# Designing a nanobody against an archaeal JAB domain

The target is a JAB domain-containing protein from Archaea, possibly one domain of a longer chain.

Target sequence: MYIRKEALELILGASREIYPNEFGGMLRGTDDVIEEVLLIPGSIFGDRFASTRFDMVPIDHSIIGSVHSHPSNSFEPSGADLRYFKRLGKIHLIVRKPYGSIVDIAAYDRGGKRISLEPKNR

The site lies mostly toward its C-terminus, across strands and loops from R96 to P119, with additions from Y2, helical L8 and the loop around F75. The binder is a 118-residue nanobody, numbered sequentially along the chain, like the target, rather than by an antibody scheme.

Starting nanobody: QVQLQESGGGLVQAGGSLRLSCAASGSISSILNSGWYRQAPGKEREFVAAITRKGYTFYADSVKGRFTISRDNAKNTVYLQMNSLKPEDTAVYYCAVQLPNPRGYDYWGQGTQVTVSS

The predicted pose of the binder on its target:
């Protein structure tokens, strides 16, 4: 799985900016390239951003998955994360502290299995 | 089981060089992304450098041009070449590797001390 550098930088930057709250968004792209991140506006405040958003996201064919940050140094999916991964998209990213680079991002398939993630220059 | 052995730390004068190694052993099929972090006394752990499975590299701004991350897949080893060392590089350096497991667990080394004297 590839991610465009602009999307990668947005994810890391947004995660740092919103800390200690959780950043969340949807991934737009192709079967093999994450091209854009769509931020989910107007979320309920606090640590529950991800739990309130997946019933409200409009689905189109260019939405391939989701992304959210953890305010901790772990990107291990919770039980709620794993249930969410099954409902929407094929690719799911979790971002952990210190939000420094791609090594702080884990990519998962719908079943919660790890996938490789590589930057794409153009 | 997977174990990480970090080595190559020590005391060095400013302007000197060190090469850190992080050798992974045990039941390893492949390493996905890997990287180096550091933690100075009284500070939070910070990102230093990362390398992907395909060899793309990333660096913190404070180390660009001085540090080089690399990997040897045959040896399951990740390296950090540190040149032009400064006293502010003094820290415990940790490696982390991502493995293809179902829960996205990664593995961390025990840390190796780097001390740069002026």
């Amino acid at each position: 799985m590839y991610i465009r550098k602009e999307a990668l930088e947005l994810i890391l930057g947004a995660s740092r900016e919103i800390y200690p709250n959780e950043f969340g968004g949807m991934l737009r792209g192709t079967d093999d390239v994450i091209e854009e991140v769509l931020l989910i506006p107007g979320s309920i405040f606090g640590d529950r951003f991800a739990s309130t958003r997946f019933d409200m996201v409009p689905i189109d064919h260019s939405i391939i998955g989701s992304v959210h940050s953890h305010p901790s140094n772990s990107f291990e999916p919770s039980g709620a994360d794993l249930r969410y991964f099954k409902r929407l998209g094929k690719i799911h990213l979790i971002v952990r502290k210190p939000y420094g680079s791609i090594v702080d991002i884990a990519a998962y398939d719908r079943g919660g299995k790890r996938i490789s993630l590589e930057p794409k220059n153009r | 089981q997977v174990q990480l052995q970090e080595s190559g730390g020590g005391l060095v004068q400013a302007g000197g060089s060190l090469r850190l190694s992080c050798a992974a052993s045990g039941s390893i099929s492949s390493i996905l992304n890997s990287g180096w972090y550091r933690q100075a006394p009284g500070k939070e752990r910070e990102f230093v450098a990362a390398i992907t499975r395909k060899g793309y590299t990333f660096y913190a701004d404070s180390v660009k041009g001085r540090f080089t991350i690399s990997r040897d897949n045959a040896k399951n080893t990740v390296y950090l070449q540190m040149n032009s060392l400064k006293p502010e590089d003094t820290a415990v350096y940790y490696c982390a590797v991502q493995l293809p497991n179902p829960r996205g667990y990664d593995y961390w080394g025990q840390g190796t001390q780097v001390t740069v004297s002026s």

All structures and outcomes here are computed, and no affinity has been measured. Each variant is built on the best design so far and compared with it.

## CDR1 and CDR3 near target E76 and R114

S34M/Y105K leaves predicted binding about the same. Binder position 34 in CDR1 only grazes target V103, whether serine or methionine. In CDR3, Y105 rests against target E76, while lysine finds no steady partner despite its complementary charge. That tyrosine contact appears dispensable, but the swaps are not kept.

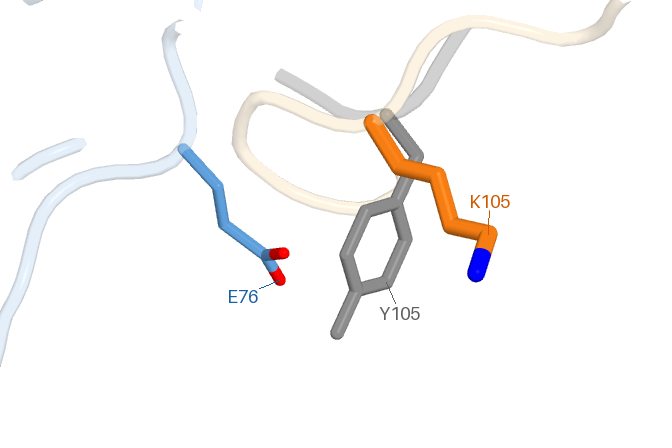
Y105K beside target E76, with the old side chain gray, the new one orange and target residues blue. These views use one predicted model apiece and draw its polar contacts as dashes; only those that persist from model to model count as bonds in the text.

For N101T, the affinity prediction is an improvement. Both asparagine and threonine at this CDR3 position only brush target R114, so the contacts don't explain the gain. The branched threonine might help shape the loop. This becomes the best design so far.

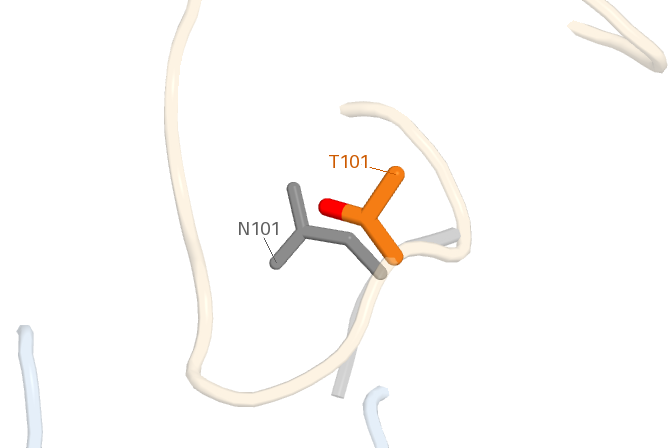
N101T, with no target residue close enough to draw.

## CDR2 and CDR3 around target I102 and R96

Introduced into the binder, F58V/D106Y makes predicted affinity far worse, and no reliable complex emerges. Binder F58 in CDR2 had covered target L8, S101, I102 and P119, a largely nonpolar patch. Binder D106 in CDR3 had lain against target F75 and formed a salt bridge with target R96. Valine offers less surface and tyrosine has no charge, so either could contribute.

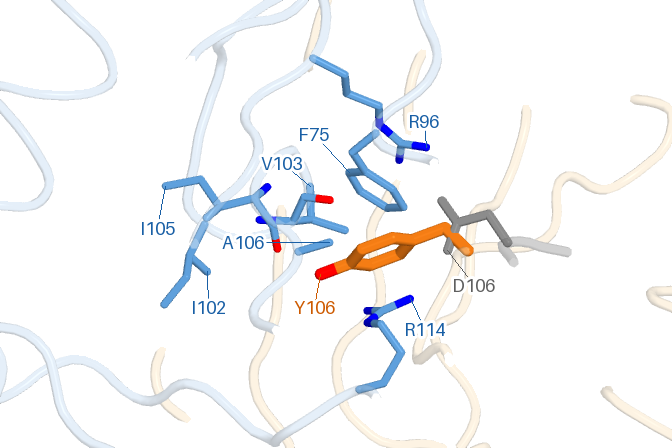
D106Y laid onto the earlier design's pose, among target F75, R96, V103 and R114.

K54L/F58W/Q98M/R103I is a large predicted regression, with no trustworthy pose. Binder K54 had hydrogen-bonded to target Y2, and Q98 to target R114 and the backbone of V103 and I105. Leucine and methionine are poor substitutes for those polar side chains. Tryptophan also adds bulk at binder 58, while binder R103 had only glancing contacts. No single swap can be blamed.

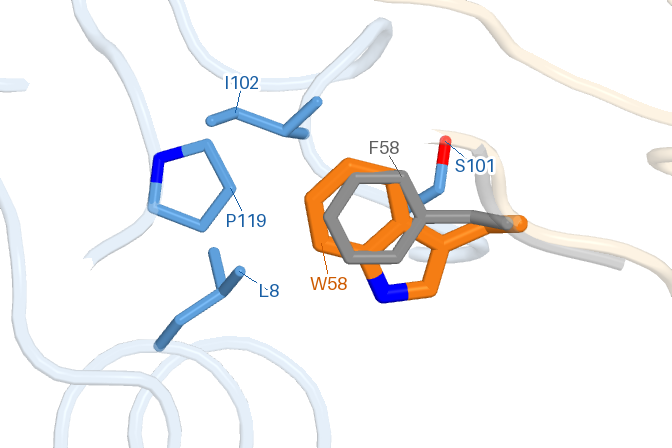
F58W with target L8, S101, I102 and P119.

With L32S/F58Y, predicted affinity falls sharply and the binder's placement becomes uncertain. Binder L32 in CDR1 had leaned on target S116, and serine offers less packing surface. Tyrosine keeps the ring at binder 58 but brings a hydroxyl toward the nonpolar patch. Their effects can't be separated here.

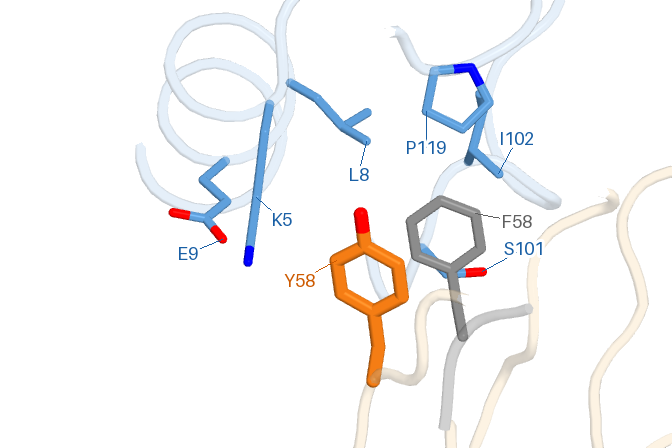
F58Y near target K5, L8, E9, S101, I102 and P119.

## The loops along target R114 to P119

T52R/L99Y is expected to bind far worse and yields no dependable pose. Binder T52 had hydrogen-bonded to target E118, whereas L99 hardly reached target R114. Arginine looks like a natural partner for glutamate, but may be too long for a spot that threonine already fills. The larger ring at binder 99 could also be responsible.

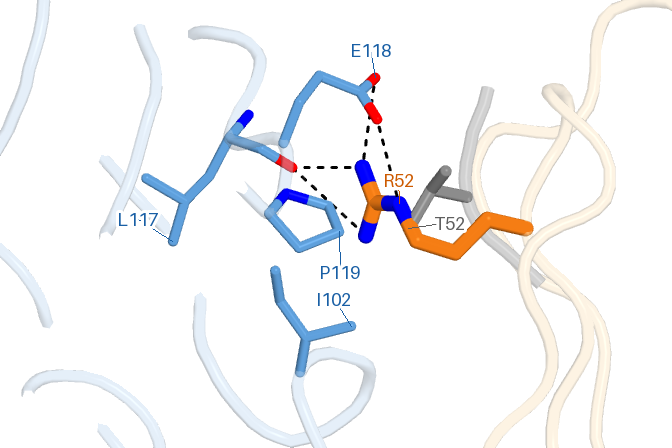
T52R among target I102, L117, E118 and P119.

Y56K/F58L/R103I/G104Y is another large step down in predicted binding, again without a settled complex. It removes the binder's Y56 and F58 rings, both of which lay against target P119, and aromatic faces generally suit proline. Binder R103 and G104 made only light contacts, though replacing a glycine may restrict CDR3. The cause remains unresolved.

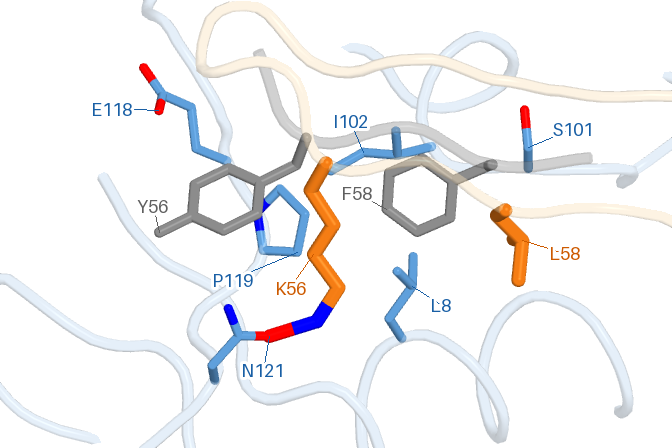
F58L and Y56K near target L8, I102, E118 and P119.

For R53S/K54R/A96T/P102Y, the affinity prediction improves. Binder S53 retains the backbone hydrogen bond to target E118 and adds a side-chain bond. R54 keeps lysine's bonds and also lies against target Y2. Binder T96 stays at the fringe, while Y102 reaches target G112, where proline had no steady contact.

Elsewhere, binder L32 gains packing against target R114 and I115, though binder N33 and Q98 lose hydrogen bonds to the target backbone. Broader packing may outweigh those losses, but no swap is isolated. All four carry forward.

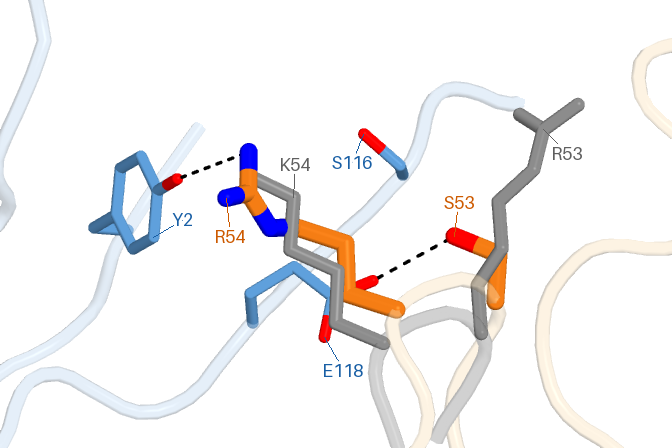
K54R and R53S with target Y2, S116 and E118.

Adding N33Q/R103G improves predicted affinity. Binder N33 only skimmed the target, whereas the longer glutamine hydrogen-bonds to the backbone of target I102 and I105 and packs against I102 and V103. An amide suits exposed backbone because it can both donate and accept hydrogen bonds.

Binder G103 gives up arginine's contacts with target P77 and L82 but keeps the backbone bond to target G112, and binder Y102 now touches target K113. The glutamine is a plausible source of the gain, though untested alone. Both swaps join the best design so far.

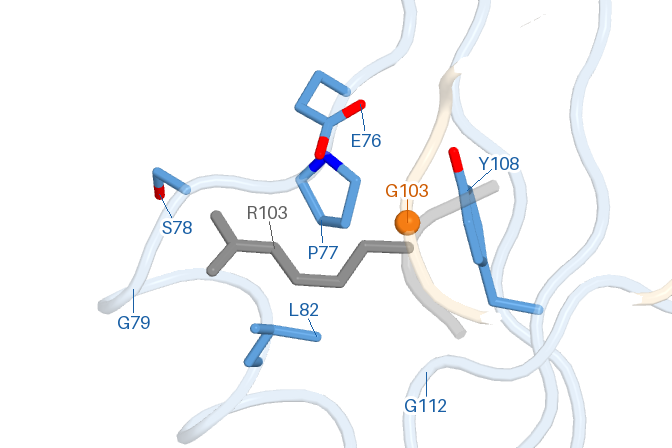
R103G near target E76, P77, L82, Y108 and G112.

Y56D makes no real difference to predicted binding and is not kept. The aspartate in CDR2 still contacts target P119, although it puts a negative charge near target E118. Binder 56 evidently doesn't need a ring.

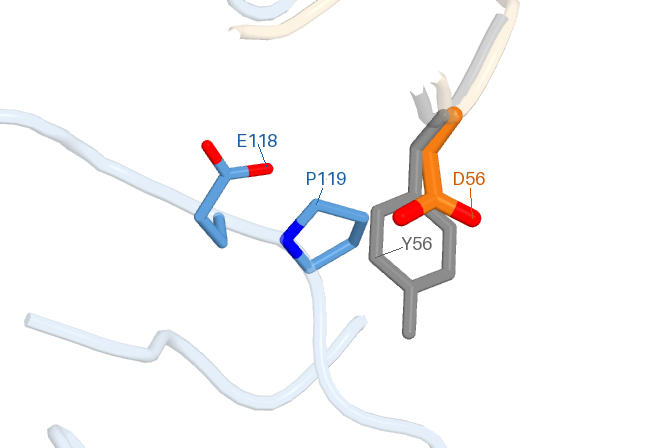
Y56D beside target E118 and P119.

## CDR1 and CDR3 facing target F75 and G112

For S34F/G103F, predicted affinity declines. Binder F103 packs against target P77, L82 and G112 and preserves the backbone bond, but F34 finds no steady contact. Meanwhile, binder Q33 loses its bonds to the backbone of target I102 and I105. The added bulk may shift the loops, trading well-placed hydrogen bonds for less useful packing.

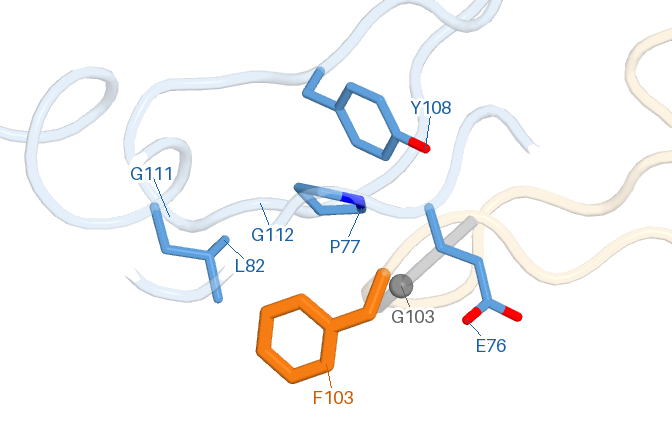
G103F near target E76, P77, L82, Y108 and G112.

Introducing R54S/Q98Y/Y102K/G103W severely compromises predicted affinity, leaving no credible pose. Binder R54 had reached target Y2, Q98 had bonded to target V103 and R114, and Y102 had covered target G111 to K113. These contacts are all put at risk while tryptophan replaces the glycine next to target G112, so several explanations fit.

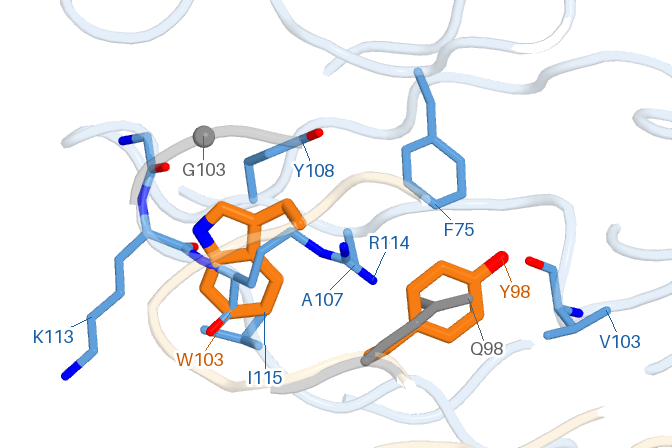
Q98Y and G103W laid onto the earlier design's pose, near target F75, V103, Y108, G112 and R114.

D106W alone is a large predicted regression, with no reliable pose. Binder D106 had paired with target R96 while sitting against F75. Tryptophan cannot form that salt bridge and needs much more room. Together with the variant carrying D106Y, this suggests a need for a small acidic side chain, though charge and size aren't separated.

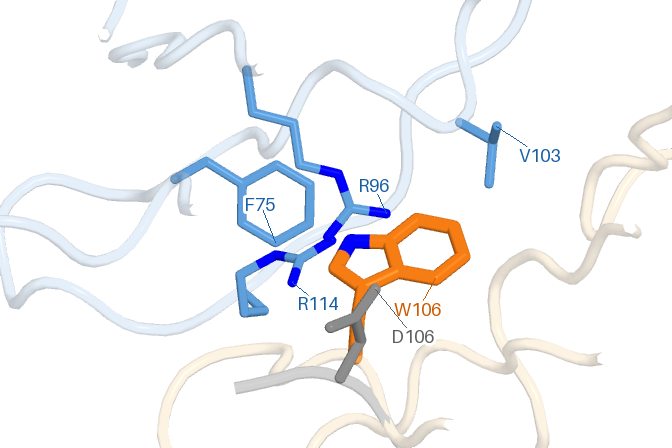
D106W laid onto the earlier design's pose, among target F75, R96, V103 and R114.

## CDR2 and its neighbors, from target Y2 to P119

With S34Q/R54E, the affinity prediction holds about steady, and neither swap is kept. Binder Q34 remains marginal at target V103. E54 preserves arginine's hydrogen bonds and packing with target Y2 and E118, despite the like charge nearby. Reach and hydrogen bonding therefore seem more important than positive charge at binder 54. Binder Q33 also exchanges its bond to the backbone of target I105 for one to V103.

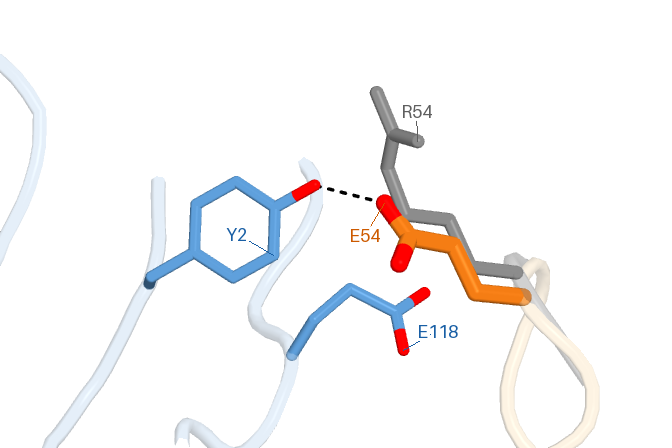
R54E with target Y2 and E118.

S53G/F58V/Q98K/G103A lowers predicted affinity. Binder G53 keeps the backbone bond to target E118, but V58 only grazes the patch phenylalanine covered, and A103 loses the bond to target G112. Binder K98 drops glutamine's hydrogen bonds and places a positive charge near target R96 and R114, which is probably unfavorable. Binder Q33 loses its bonds to the target backbone too.

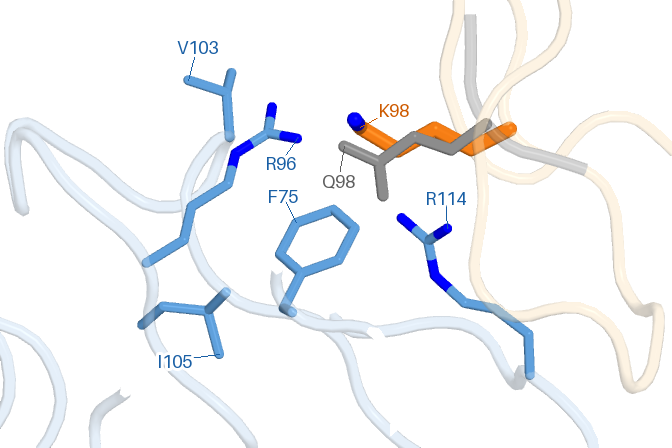
Q98K among target F75, R96, V103, I105 and R114.

Q33L/S53H/R54Y/Y56M is predicted to bind far worse. Binder L33 still touches target V103, but its side chain cannot hydrogen-bond. Y54 loses target Y2, while H53 and M56 retain their contacts with target E118 and P119, respectively. The binder's framework Y37 also loses contact with target R96, P98 and V103, suggesting a disturbance that extends beyond the swapped positions.

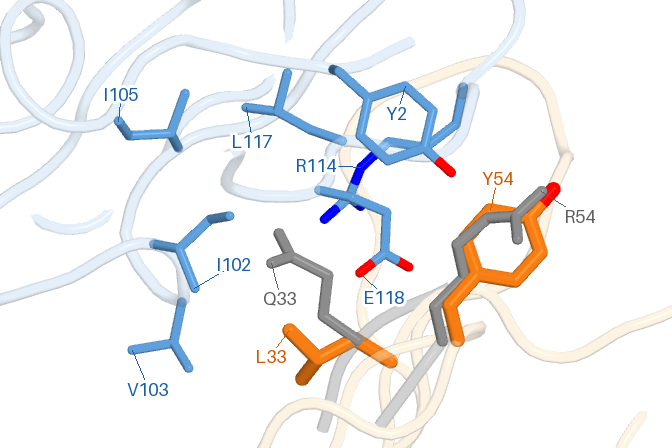
R54Y and Q33L near target Y2, I102, V103, I105 and E118.

For F58Y/T96V, predicted affinity declines. Binder Y58 covers the same patch as phenylalanine and also touches target S101, while position 96 remains peripheral. The swapped residues' own contacts explain little. However, binder Q33 again loses its bonds to the target backbone, and Q98 leaves target F75, which may reflect a small shift in fit.

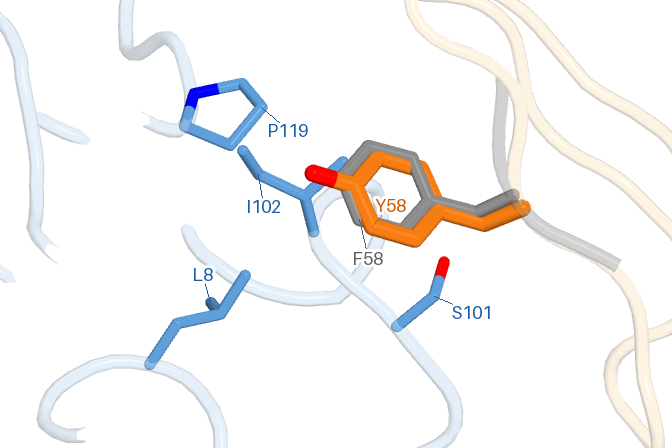
F58Y with target L8, S101, I102 and P119.

On its own, F58V weakens predicted affinity. Valine touches target S101 but no longer reaches L8, I102 or P119, and a new contact between binder Y56 and target K5 doesn't compensate. This isolates binder 58 and suggests that the patch needs the breadth of the phenyl ring.

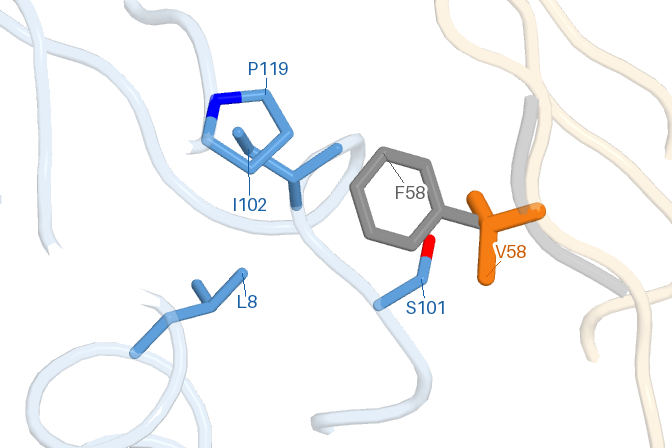
F58V with target L8, S101, I102 and P119.

## The whole interface

The best design overall carries N33Q/R53S/K54R/A96T/N101T/P102Y/R103G. It is predicted to bind far better than the starting nanobody, with a confidently modelled interface.

Final nanobody: QVQLQESGGGLVQAGGSLRLSCAASGSISSILQSGWYRQAPGKEREFVAAITSRGYTFYADSVKGRFTISRDNAKNTVYLQMNSLKPEDTAVYYCTVQLPTYGGYDYWGQGTQVTVSS

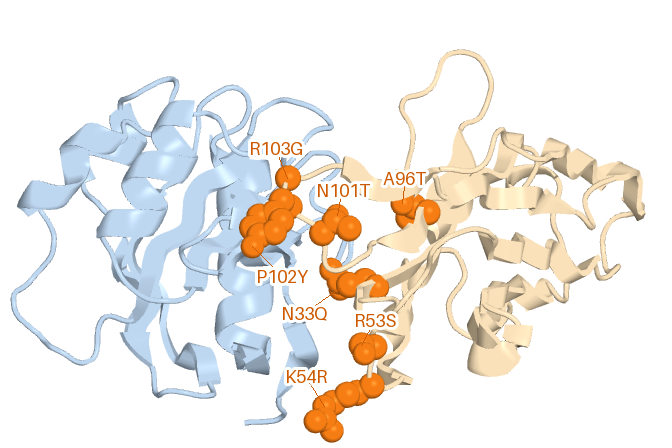
The final complex, with the target pale blue, the binder pale orange and side chains that differ from the start as orange spheres.

The predictions favor phenylalanine at binder 58, over target L8, I102 and P119, and aspartate at binder 106, against target R96. These have the clearest support from single swaps, along with threonine at binder 101, whose benefit is unexplained. Combined swaps point to glutamines at binder 33 and 98 for bonding to the target backbone around I102 to I105, and a long polar side chain at binder 54 for target Y2.

The favored design also has small polar residues at binder 52 and 53 beside target E118, and tyrosine then glycine at binder 102 and 103 along target G111 to K113. Framework Y37, E44 and F47 engage the target's R96 to D104 stretch but were never varied. Binder 56 and 105 appear more tolerant, as does 34 for methionine or glutamine.

The predictions argue against shrinking binder 58 or putting a large aromatic at binder 106. More tentatively, they disfavor positive charge at binder 98, between the target's arginines, and added packing that comes at the cost of binder Q33's hydrogen bonds.